# An antibody Fv against the cellobiose-specific PTS IIB component

The target is the PTS system cellobiose-specific IIB component from Bacillota.

Target sequence: MVRIIVCCSQGMSSSALMQKMRSYITNAGVDAEVKAATTSQIMSAEMDFDIVMLGPQIRFEKKKLQAAFPDKVIEVIPMQSYGRLDGEGVVKFGLRLLEEKKG

Starting Fv, numbered sequentially along each chain: VH: EVQLVESGGGLVQPGGSLRLSCAASGFDLERYYMHWVRQAPGKGLEWVAYIDGYLGYTSYADSVKGRFTISADTSKNTAYLQMNSLRAEDTAVYYCARGLDPSAPEGGGSGLLTMGYWGQGTLVTVSS VL: DIQMTQSPSSLSASVGDRVTITCRASQSVRNYLAWYQQKPGKAPKLLIYSASYLQSGVPSRFSGSRSGTDFTLTISSLQPEDFATYYCQQGLYLPFTFGQGTKVEIK

Predicted structure:
């Protein structure tokens, strides 16, 4: 089970994107789950995750989170995928990065 | 106060090269998307390229891809447009522009790439 | 590429008139639409972003709205300083594209 965290400020775009991601996961039979969390929750809570996808407005958190979690995938949602609500694209991107990082 | 000052324009022969500079003040370039937009004499606006000042990601219009390179030097708070293999159709006033602050309403969505602040422009003329 | 079609190409109006400029996207760009004002010899100035958000420092007589792929810039009471060319621009799909412009002349 790949655990994907979507970390965005609140807004309709982030909720809609996550619904599209979950729909793709279900329809394609991908062994993954998607949860929302704040950067504070990621840093302070014991969370089990493989991938953090950051919303564009908090892209500055990438370097800090990657330093705190050097073995995890920490990446900003591509602007085109975010604007288009391309849930399939975001899931595939995250999984590709995870495979590349693990070697 | 946000200020953007373009420089480096001039007359160049087809096939030649120029480097445009966009000196920024009143903000840290590293925080924003920076754009180049051009306007041919008597014509409308054409987006050319952007760079994410923080992550360094770039994108280009098809008309300039492979010939133009956008870059930024955050230590000098300056963005650049390296223009190679210039053609007559590249003749235009070139503007640099800055995206909106991520904290503004919609600043992290459509606002992030919106061209909120513009320089005065620099003229590039490509002629034999 | 997303084509942005503005209407009208030019118009003349009197001070105090309500002016409406439209912009149609060739496909949905959601709310990723901005409006710019450009006066002769000057750089463009952002008026509206995200279809309907007024940029800081822009007079409240300017407003923007969206209906599907159709976008509208409205000037509620035209002022002499509003003589300019207006451009819409979509920011969702690369390359970002502008409309051809609408020239507003004051009678």
């Amino acid at each position: 089970m790949v655990r994907i965290i979507v970390c965005c400020s609140q807004g309709m775009s982030s909720s809609a994107l996550m619904q599209k991601m979950r729909s793709y996961i279900t329809n394609a039979g991908v062994d993954a789950e998607v949860k929302a969390a704040t950067t504070s929750q990621i840093m302070s809570a014991e969370m089990d995750f493989d991938i953090v996808m950051l919303g564009p407005q908090i892209r500055f958190e990438k370097k800090k989170l990657q330093a705190a979690f050097p073995d995890k995938v920490i990446e900003v949602i591509p602007m085109q995928s975010y604007g288009r609500l391309d849930g399939e694209g975001v899931v595939k991107f995250g999984l590709r990065l995870l495979e590349e990082k693990k070697g | 106060e946000v200020q953007l000052v373009e420089s480096g324009g001039g007359l160049v022969q087809p096939g030649g090269s120029l480097r445009l500079s966009c000196a920024a003040s009143g903000f840290d370039l590293e925080r924003y998307y920076m754009h180049w937009v051009r306007q041919a004499p008597g014509k409308g606006l054409e987006w050319v390229a952007y760079i994410d000042g923080y992550l360094g990601y770039t994108s280009y219009a098809d008309s300039v891809k492979g010939r133009f390179t956008i870059s930024a030097d955050t230590s000098k708070n300056t963005a650049y447009l390296q223009m190679n293999s210039l053609r007559a159709e590249d003749t235009a006033v070139y503007y640099c522009a800055r995206g909106l602050d991520p904290s503004a309403p919609e600043g992290g969505g459509s606002g992030l790439l919106t061209m909120g602040y513009w320089g005065q422009g620099t003229l590039v003329t490509v002629s034999s | 590429d997303i084509q942005m079609t503005q209407s009208p190409s030019s118009l003349s109006a009197s001070v105090g008139d309500r002016v409406t400029i439209t912009c149609r996207a060739s496909q949905s760009v959601r709310n990723y639409l901005a409006w710019y004002q450009q006066k002769p010899g000057k750089a463009p100035k952002l008026l509206i972003y995200s279809a309907s958000y007024l940029q800081s420092g822009v007079p409240s007589r300017f407003s923007g709205s969206r209906s599907g792929t159709d976008f509208t810039l409205t000037i509620s009471s035209l002022q002499p300083e509003d003589f300019a060319t207006y451009y819409c621009q979509q920011g969702l799909y690369l390359p970002f594209t502008f409309g051809q412009g609408t020239k507003v002349e004051i009678k």

All structures and binding outcomes here were computed, not measured.

## CDR-H2 and the surface around target Arg59

Step 1 changed heavy-chain tyrosine 54 to histidine (CDR-H2) and proline 102 to valine (CDR-H3), and predicted binding was weaker than for the parent, the starting Fv. Tyr54 had packed against target Arg59, Phe60 and Lys63 and hydrogen-bonded to the Phe60 backbone. The smaller histidine lost that bond and the Arg59 contact, while valine gave up proline's contact with Phe60. Either loss could have mattered.

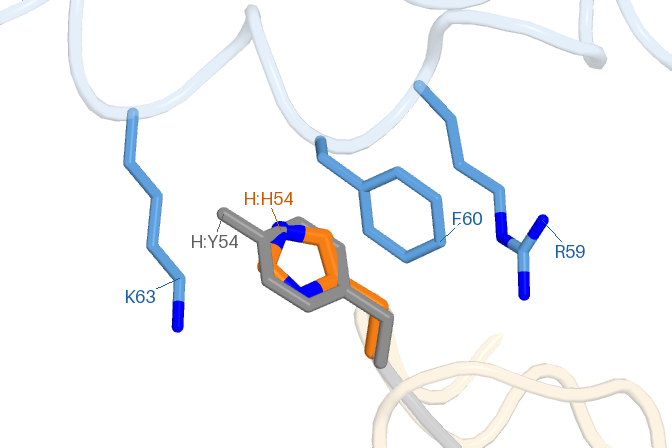
Heavy-chain tyrosine 54 to histidine beside target Arg59, Phe60 and Lys63, with the old side chain gray, the new one orange and target residues blue. These views use one predicted model apiece and draw its polar contacts as dashes; a bond that most other predictions lack is treated as absent in the text.

Step 2 paired heavy-chain aspartate 52 to alanine (CDR-H2) with light-chain tyrosine 93 to leucine (CDR-L3). The modelled interaction got much weaker, and the Fv could not be placed reliably. Asp52 had formed a salt bridge with target Arg59, which alanine cannot do, and Tyr93 had rested against target Arg84.

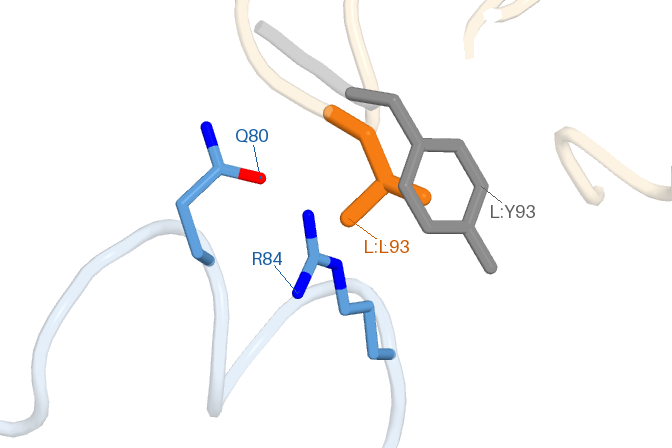
Light-chain tyrosine 93 to leucine, overlaid on the parent's pose, near target Gln80 and Arg84.

Step 3 combined heavy-chain tyrosine 54 to aspartate and glycine 108 to asparagine (CDR-H3) with light-chain tyrosine 32 to phenylalanine (CDR-L1) and leucine 94 to threonine (CDR-L3). It scored far below the parent, with no dependable pose. Losing the broad ring at 54 was one plausible cause, but the light-chain changes also altered residues touching target Gly83 and Gln80.

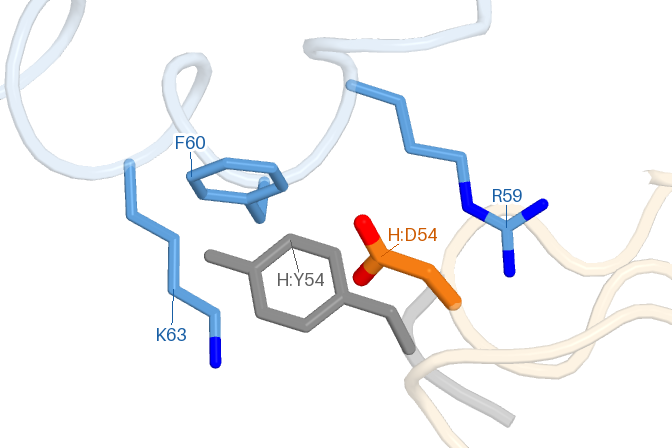
Heavy-chain tyrosine 54 to aspartate near target Arg59, Phe60 and Lys63.

In step 4, heavy-chain leucine 55 to arginine (CDR-H2) and light-chain tyrosine 93 to arginine were together computed to be very unfavorable. The pose was again uncertain. Leu55 had lain against target Arg59 and Val76, and Tyr93 against target Arg84, so both changes may have brought like charges together.

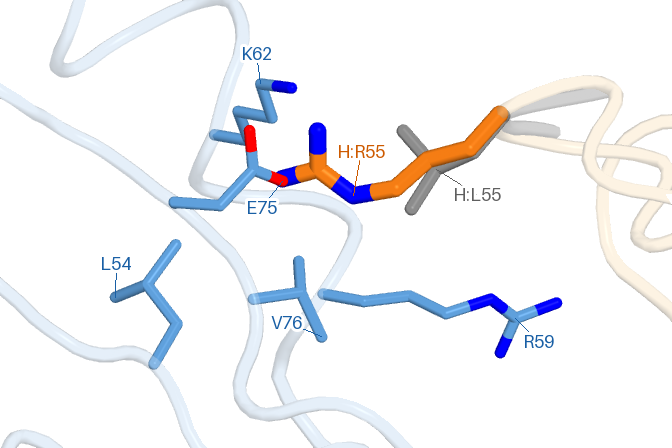
Heavy-chain leucine 55 to arginine, overlaid on the parent's pose, near target Arg59, Lys62 and Val76.

## CDR-H3 and the target strand at Glu75

Step 5 changed heavy-chain glycine 108 to proline and light-chain leucine 94 to asparagine, leaving predicted binding about the same. Position 108 only grazed target Gln57 before and after, and asparagine loosened leucine's contact with target Gln80. The parent was retained.

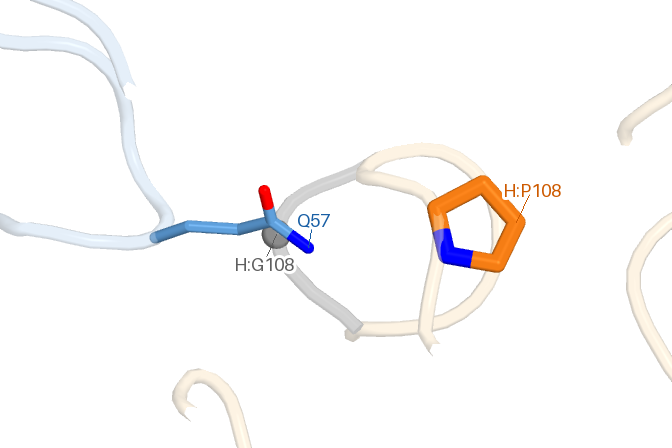
Heavy-chain glycine 108 to proline near target Gln57, with the parent overlaid on the new pose.

Step 6 joined heavy-chain tyrosine 57 to arginine (CDR-H2) with light-chain leucine 94 to asparagine, and the Fv was predicted to bind more tightly. Tyrosine had hydrogen-bonded to target Glu75. Arginine made a salt bridge there, packed against target Val76 and hydrogen-bonded to its backbone. Asn94 had no stable contact, so arginine seemed the likelier contributor, though it was not tested alone. Both changes entered the parent.

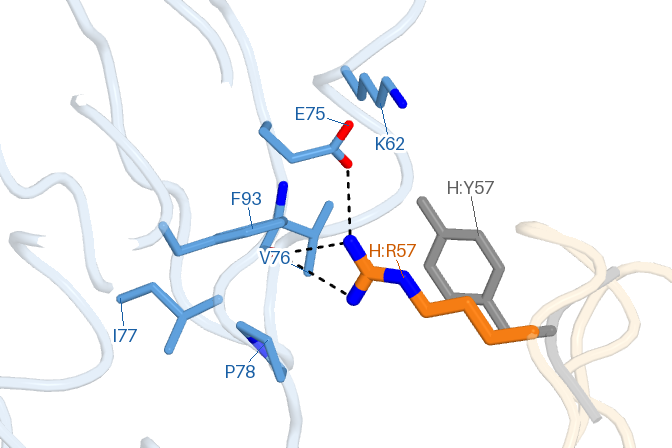
Heavy-chain tyrosine 57 to arginine near target Glu75, Val76 and Pro78.

Heavy-chain leucine 113 to tyrosine (CDR-H3), step 7, scored below the new parent. Tyrosine kept leucine's contact with target Met79 and added Gln80, so the contacts did not explain the decline.

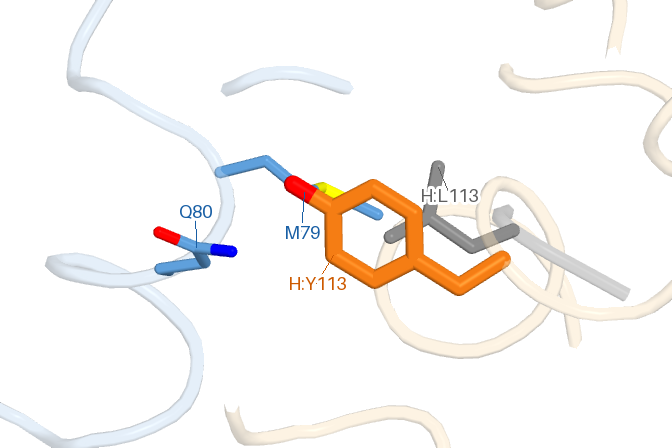
Heavy-chain leucine 113 to tyrosine beside target Met79 and Gln80.

With heavy-chain glycine 107 to aspartate (CDR-H3) in step 8, the modelled interaction got stronger. Glycine had made no lasting contact, whereas aspartate hydrogen-bonded to target Ser13. In the same loop, Pro102 gained a backbone hydrogen bond to target Gln57 and Leu112 met target Pro56, although CDR-H2 shed some packing. Aspartate may have helped settle the loop, and it was carried forward.

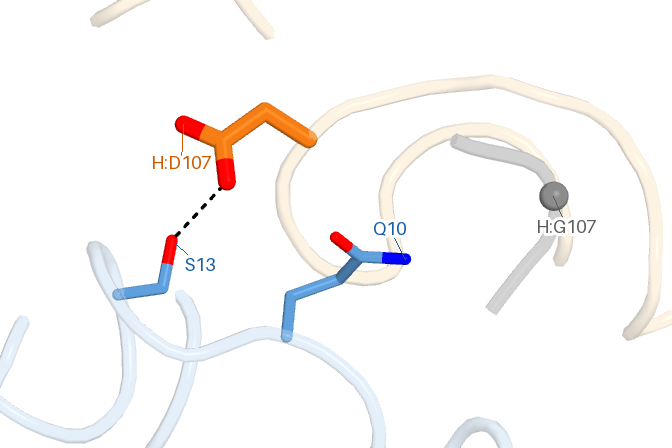
Heavy-chain glycine 107 to aspartate near target Gln10 and Ser13, with the parent overlaid on the new pose.

Step 9, heavy-chain tyrosine 33 to glutamine (CDR-H1), made predicted binding weaker. The ring had touched target Arg59 and Met79, but glutamine reached only Met79. Heavy-chain Asp52 also stopped packing against Arg59, suggesting that the ring had helped seat that arginine.

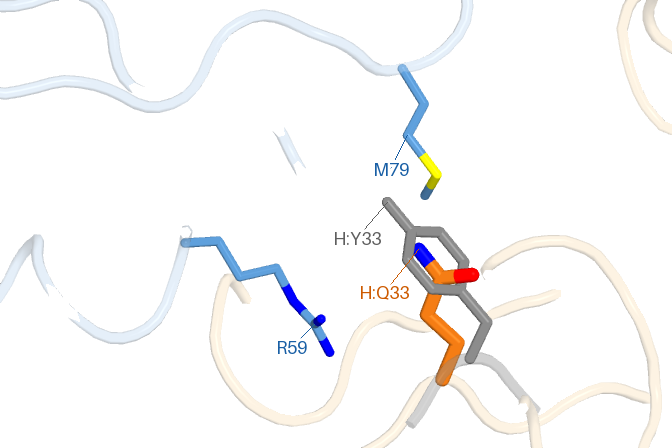
Heavy-chain tyrosine 33 to glutamine beside target Arg59 and Met79.

Step 10 changed heavy-chain glutamate 106 to proline and glycine 109 to isoleucine (CDR-H3), plus light-chain glycine 91 to leucine and phenylalanine 96 to leucine (CDR-L3). The combination scored above the parent and replaced it. Where glycine had scarcely reached the target, Ile109 packed against Pro56, Gln57, Met79 and Tyr82, a largely nonpolar patch suited to a branched hydrocarbon. The Leu91 backbone and light-chain Asn94 both gained hydrogen bonds to target Gln80, while position 96 stayed marginal. These gains apparently outweighed lost hydrogen bonds, including heavy-chain Glu106 to target Gln57 and Asp107 to target Ser13. No single change could be credited.

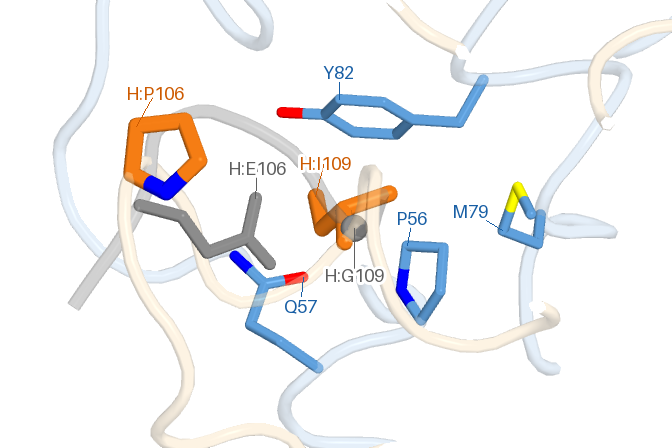
Heavy-chain glycine 109 to isoleucine and glutamate 106 to proline near target Pro56, Gln57, Met79 and Tyr82.

## The target helix at Phe60 and Lys63

Step 11 made four heavy-chain changes: tyrosine 32 to tryptophan (CDR-H1), tyrosine 54 to phenylalanine, leucine 55 to isoleucine and proline 102 to isoleucine. This Fv was predicted to bind more weakly. Phe54 preserved the ring's packing but lacked the hydroxyl for bonding to the target Phe60 backbone. Ile55 lost target Arg59, Ile102 lost Phe60, and Trp32 remained peripheral, so several small losses may have added up.

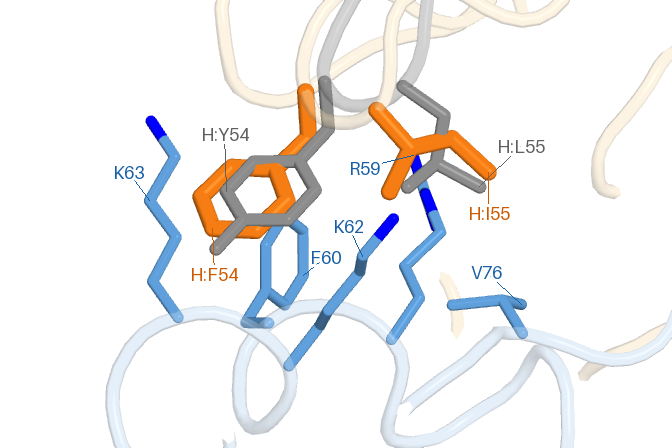
Heavy-chain tyrosine 54 to phenylalanine and leucine 55 to isoleucine near target Arg59, Phe60, Lys63 and Val76.

Step 12 combined heavy-chain glutamate 30 to tyrosine (CDR-H1), tyrosine 54 to phenylalanine and aspartate 107 to asparagine with light-chain tyrosine 93 to tryptophan. It was computed to be unfavorable. Target Lys63 lost both its salt bridge with Glu30 and its packing with position 54, and the bond to the target Phe60 backbone vanished again. Those losses seemed the likeliest cause, since Trp93 still met target Arg84 and position 107 was already marginal.

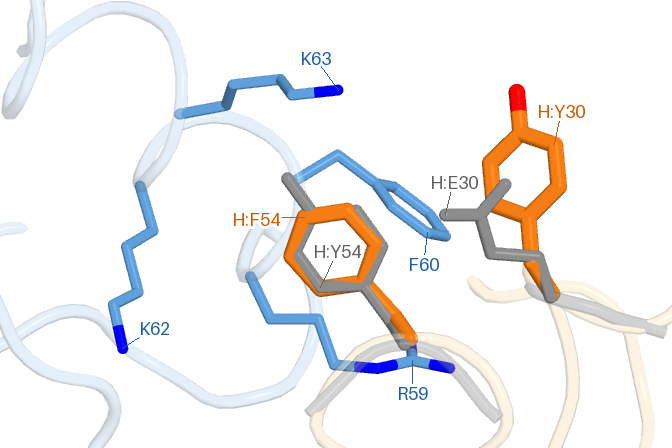
Heavy-chain tyrosine 54 to phenylalanine and glutamate 30 to tyrosine near target Arg59, Phe60 and Lys63.

## The light chain and target Met79 to Leu85

For light-chain leucine 92 to asparagine (CDR-L3) and leucine 96 to phenylalanine, step 13, predicted binding was far weaker. Leu92 had packed against target Gly83 and Arg84, with a backbone hydrogen bond to the latter, whereas polar asparagine only brushed Gly83. Position 96 lost its faint contact with target Gln80. Heavy-chain Ile109 and Leu113 also lost target Met79 and Gln80, respectively, suggesting a disturbance across both chains.

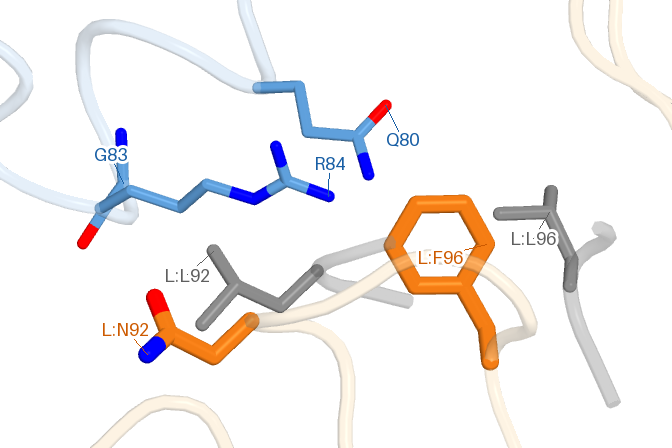
Light-chain leucine 92 to asparagine and leucine 96 to phenylalanine near target Gln80, Gly83 and Arg84.

The modelled interaction got weaker in step 14, with light-chain tyrosine 32 to leucine. Tyrosine had covered target Met79 and Gly83, but leucine hardly reached Met79, and light-chain Leu92 lost its hydrogen bond. A flat ring probably suited the surface that glycine leaves exposed.

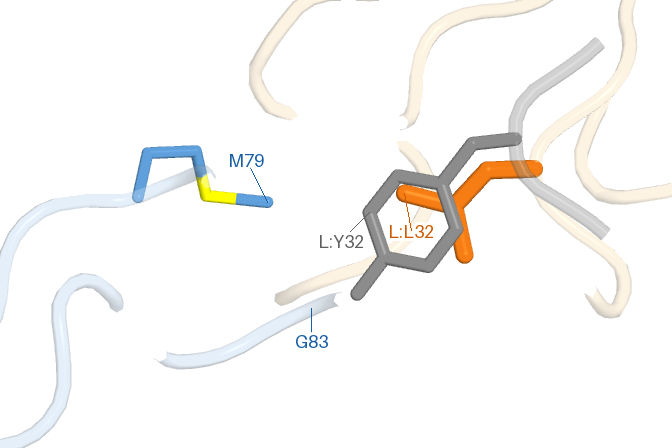
Light-chain tyrosine 32 to leucine beside target Met79 and Gly83.

Step 15 brought together heavy-chain leucine 55 to isoleucine and aspartate 107 to alanine with light-chain arginine 30 to threonine (CDR-L1) and leucine 92 to phenylalanine. It scored far below the parent. Arg30 had hydrogen-bonded to the target Gly83 backbone and packed against Leu85, and the shorter threonine did neither. Phe92 kept its packing but lost the bond to target Arg84, Ile55 again missed target Arg59, and Ala107 made no steady contact. The cost could not be assigned to one change.

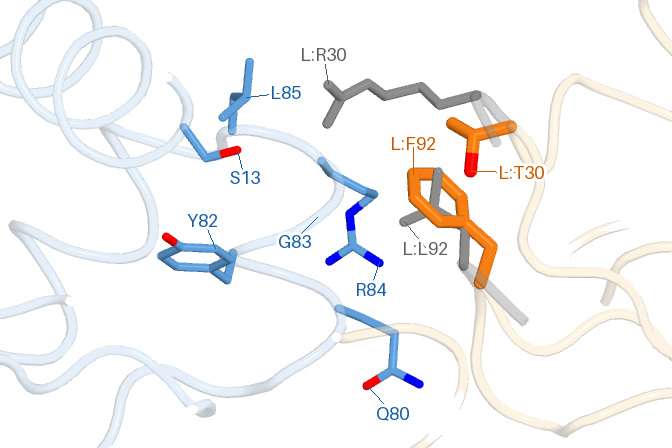
Light-chain leucine 92 to phenylalanine and arginine 30 to threonine near target Gly83, Arg84 and Leu85.

## Heavy-chain position 57 and target Glu75

Step 16 changed heavy-chain arginine 57 to tyrosine and aspartate 107 to serine, and the Fv was predicted to bind much more weakly. Tyrosine offered one hydrogen bond to target Glu75 in place of the salt bridge and the bond to the Val76 backbone. Ser107 only skimmed target Gln57, though an effect on the loop could not be excluded.

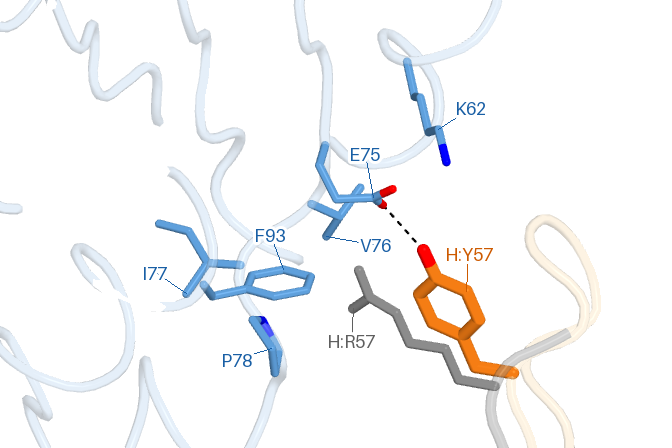
Heavy-chain arginine 57 to tyrosine near target Glu75, Val76 and Pro78.

Heavy-chain arginine 57 to lysine, alone in step 17, was computed to be unfavorable. Lysine kept the charge but lost the bonds to target Glu75 and Val76, merely grazing Pro78. Arginine's longer reach and multiple hydrogen-bond donors evidently mattered beyond charge.

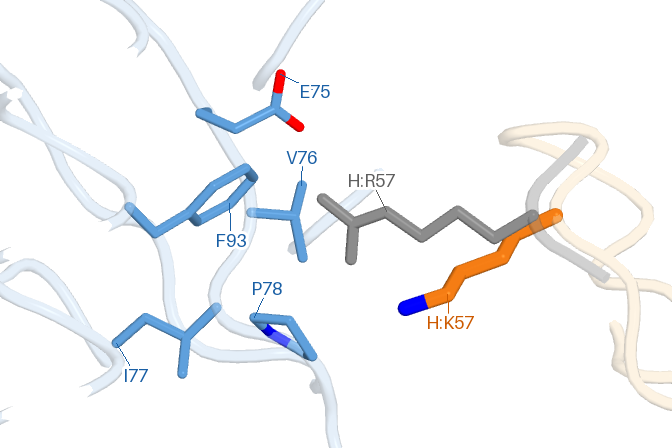
Heavy-chain arginine 57 to lysine near target Glu75, Val76 and Pro78.

## The whole interface

The best design came from step 10 and scored far above the starting Fv, with a confidently predicted interface. It carried heavy-chain Arg57, Pro106, Asp107 and Ile109, and light-chain Leu91, Asn94 and Leu96.

Its sequence: VH: EVQLVESGGGLVQPGGSLRLSCAASGFDLERYYMHWVRQAPGKGLEWVAYIDGYLGRTSYADSVKGRFTISADTSKNTAYLQMNSLRAEDTAVYYCARGLDPSAPPDGISGLLTMGYWGQGTLVTVSS VL: DIQMTQSPSSLSASVGDRVTITCRASQSVRNYLAWYQQKPGKAPKLLIYSASYLQSGVPSRFSGSRSGTDFTLTISSLQPEDFATYYCQQLLYNPLTFGQGTKVEIK

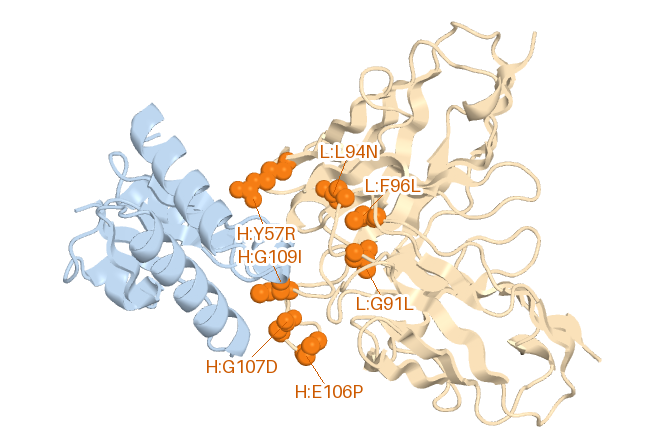
The final complex, with the target pale blue, the Fv pale orange and side chains that differ from the start as orange spheres.

On the heavy chain, the predictions favored arginine at 57 to span target Glu75 and the Val76 backbone, and tyrosine at 33. Evidence from combined changes also supported acidic residues at 52 and 30 facing target Arg59 and Lys63, with Tyr54, Leu55 and Pro102 packed around Arg59 and Phe60. Aliphatic side chains at 109, 112 and 113 covered the patch around target Met79. Aspartate at 107 helped when introduced, although its hydrogen bond did not persist.

On the light chain, the predictions favored tyrosine at 32 over target Met79 and Gly83. Less directly, they supported Arg30, Leu92 and Tyr93 along target Gly83 to Leu85, and hydrogen bonds to target Gln80 from positions 91 and 94.

The predictions argued against lysine at heavy-chain 57, tyrosine at heavy-chain 113, and replacing the heavy-chain Tyr33 or light-chain Tyr32 ring with a smaller side chain. More tentatively, they disfavored removing the hydroxyl of heavy-chain Tyr54 or placing positive charge beside target Arg59 and Arg84.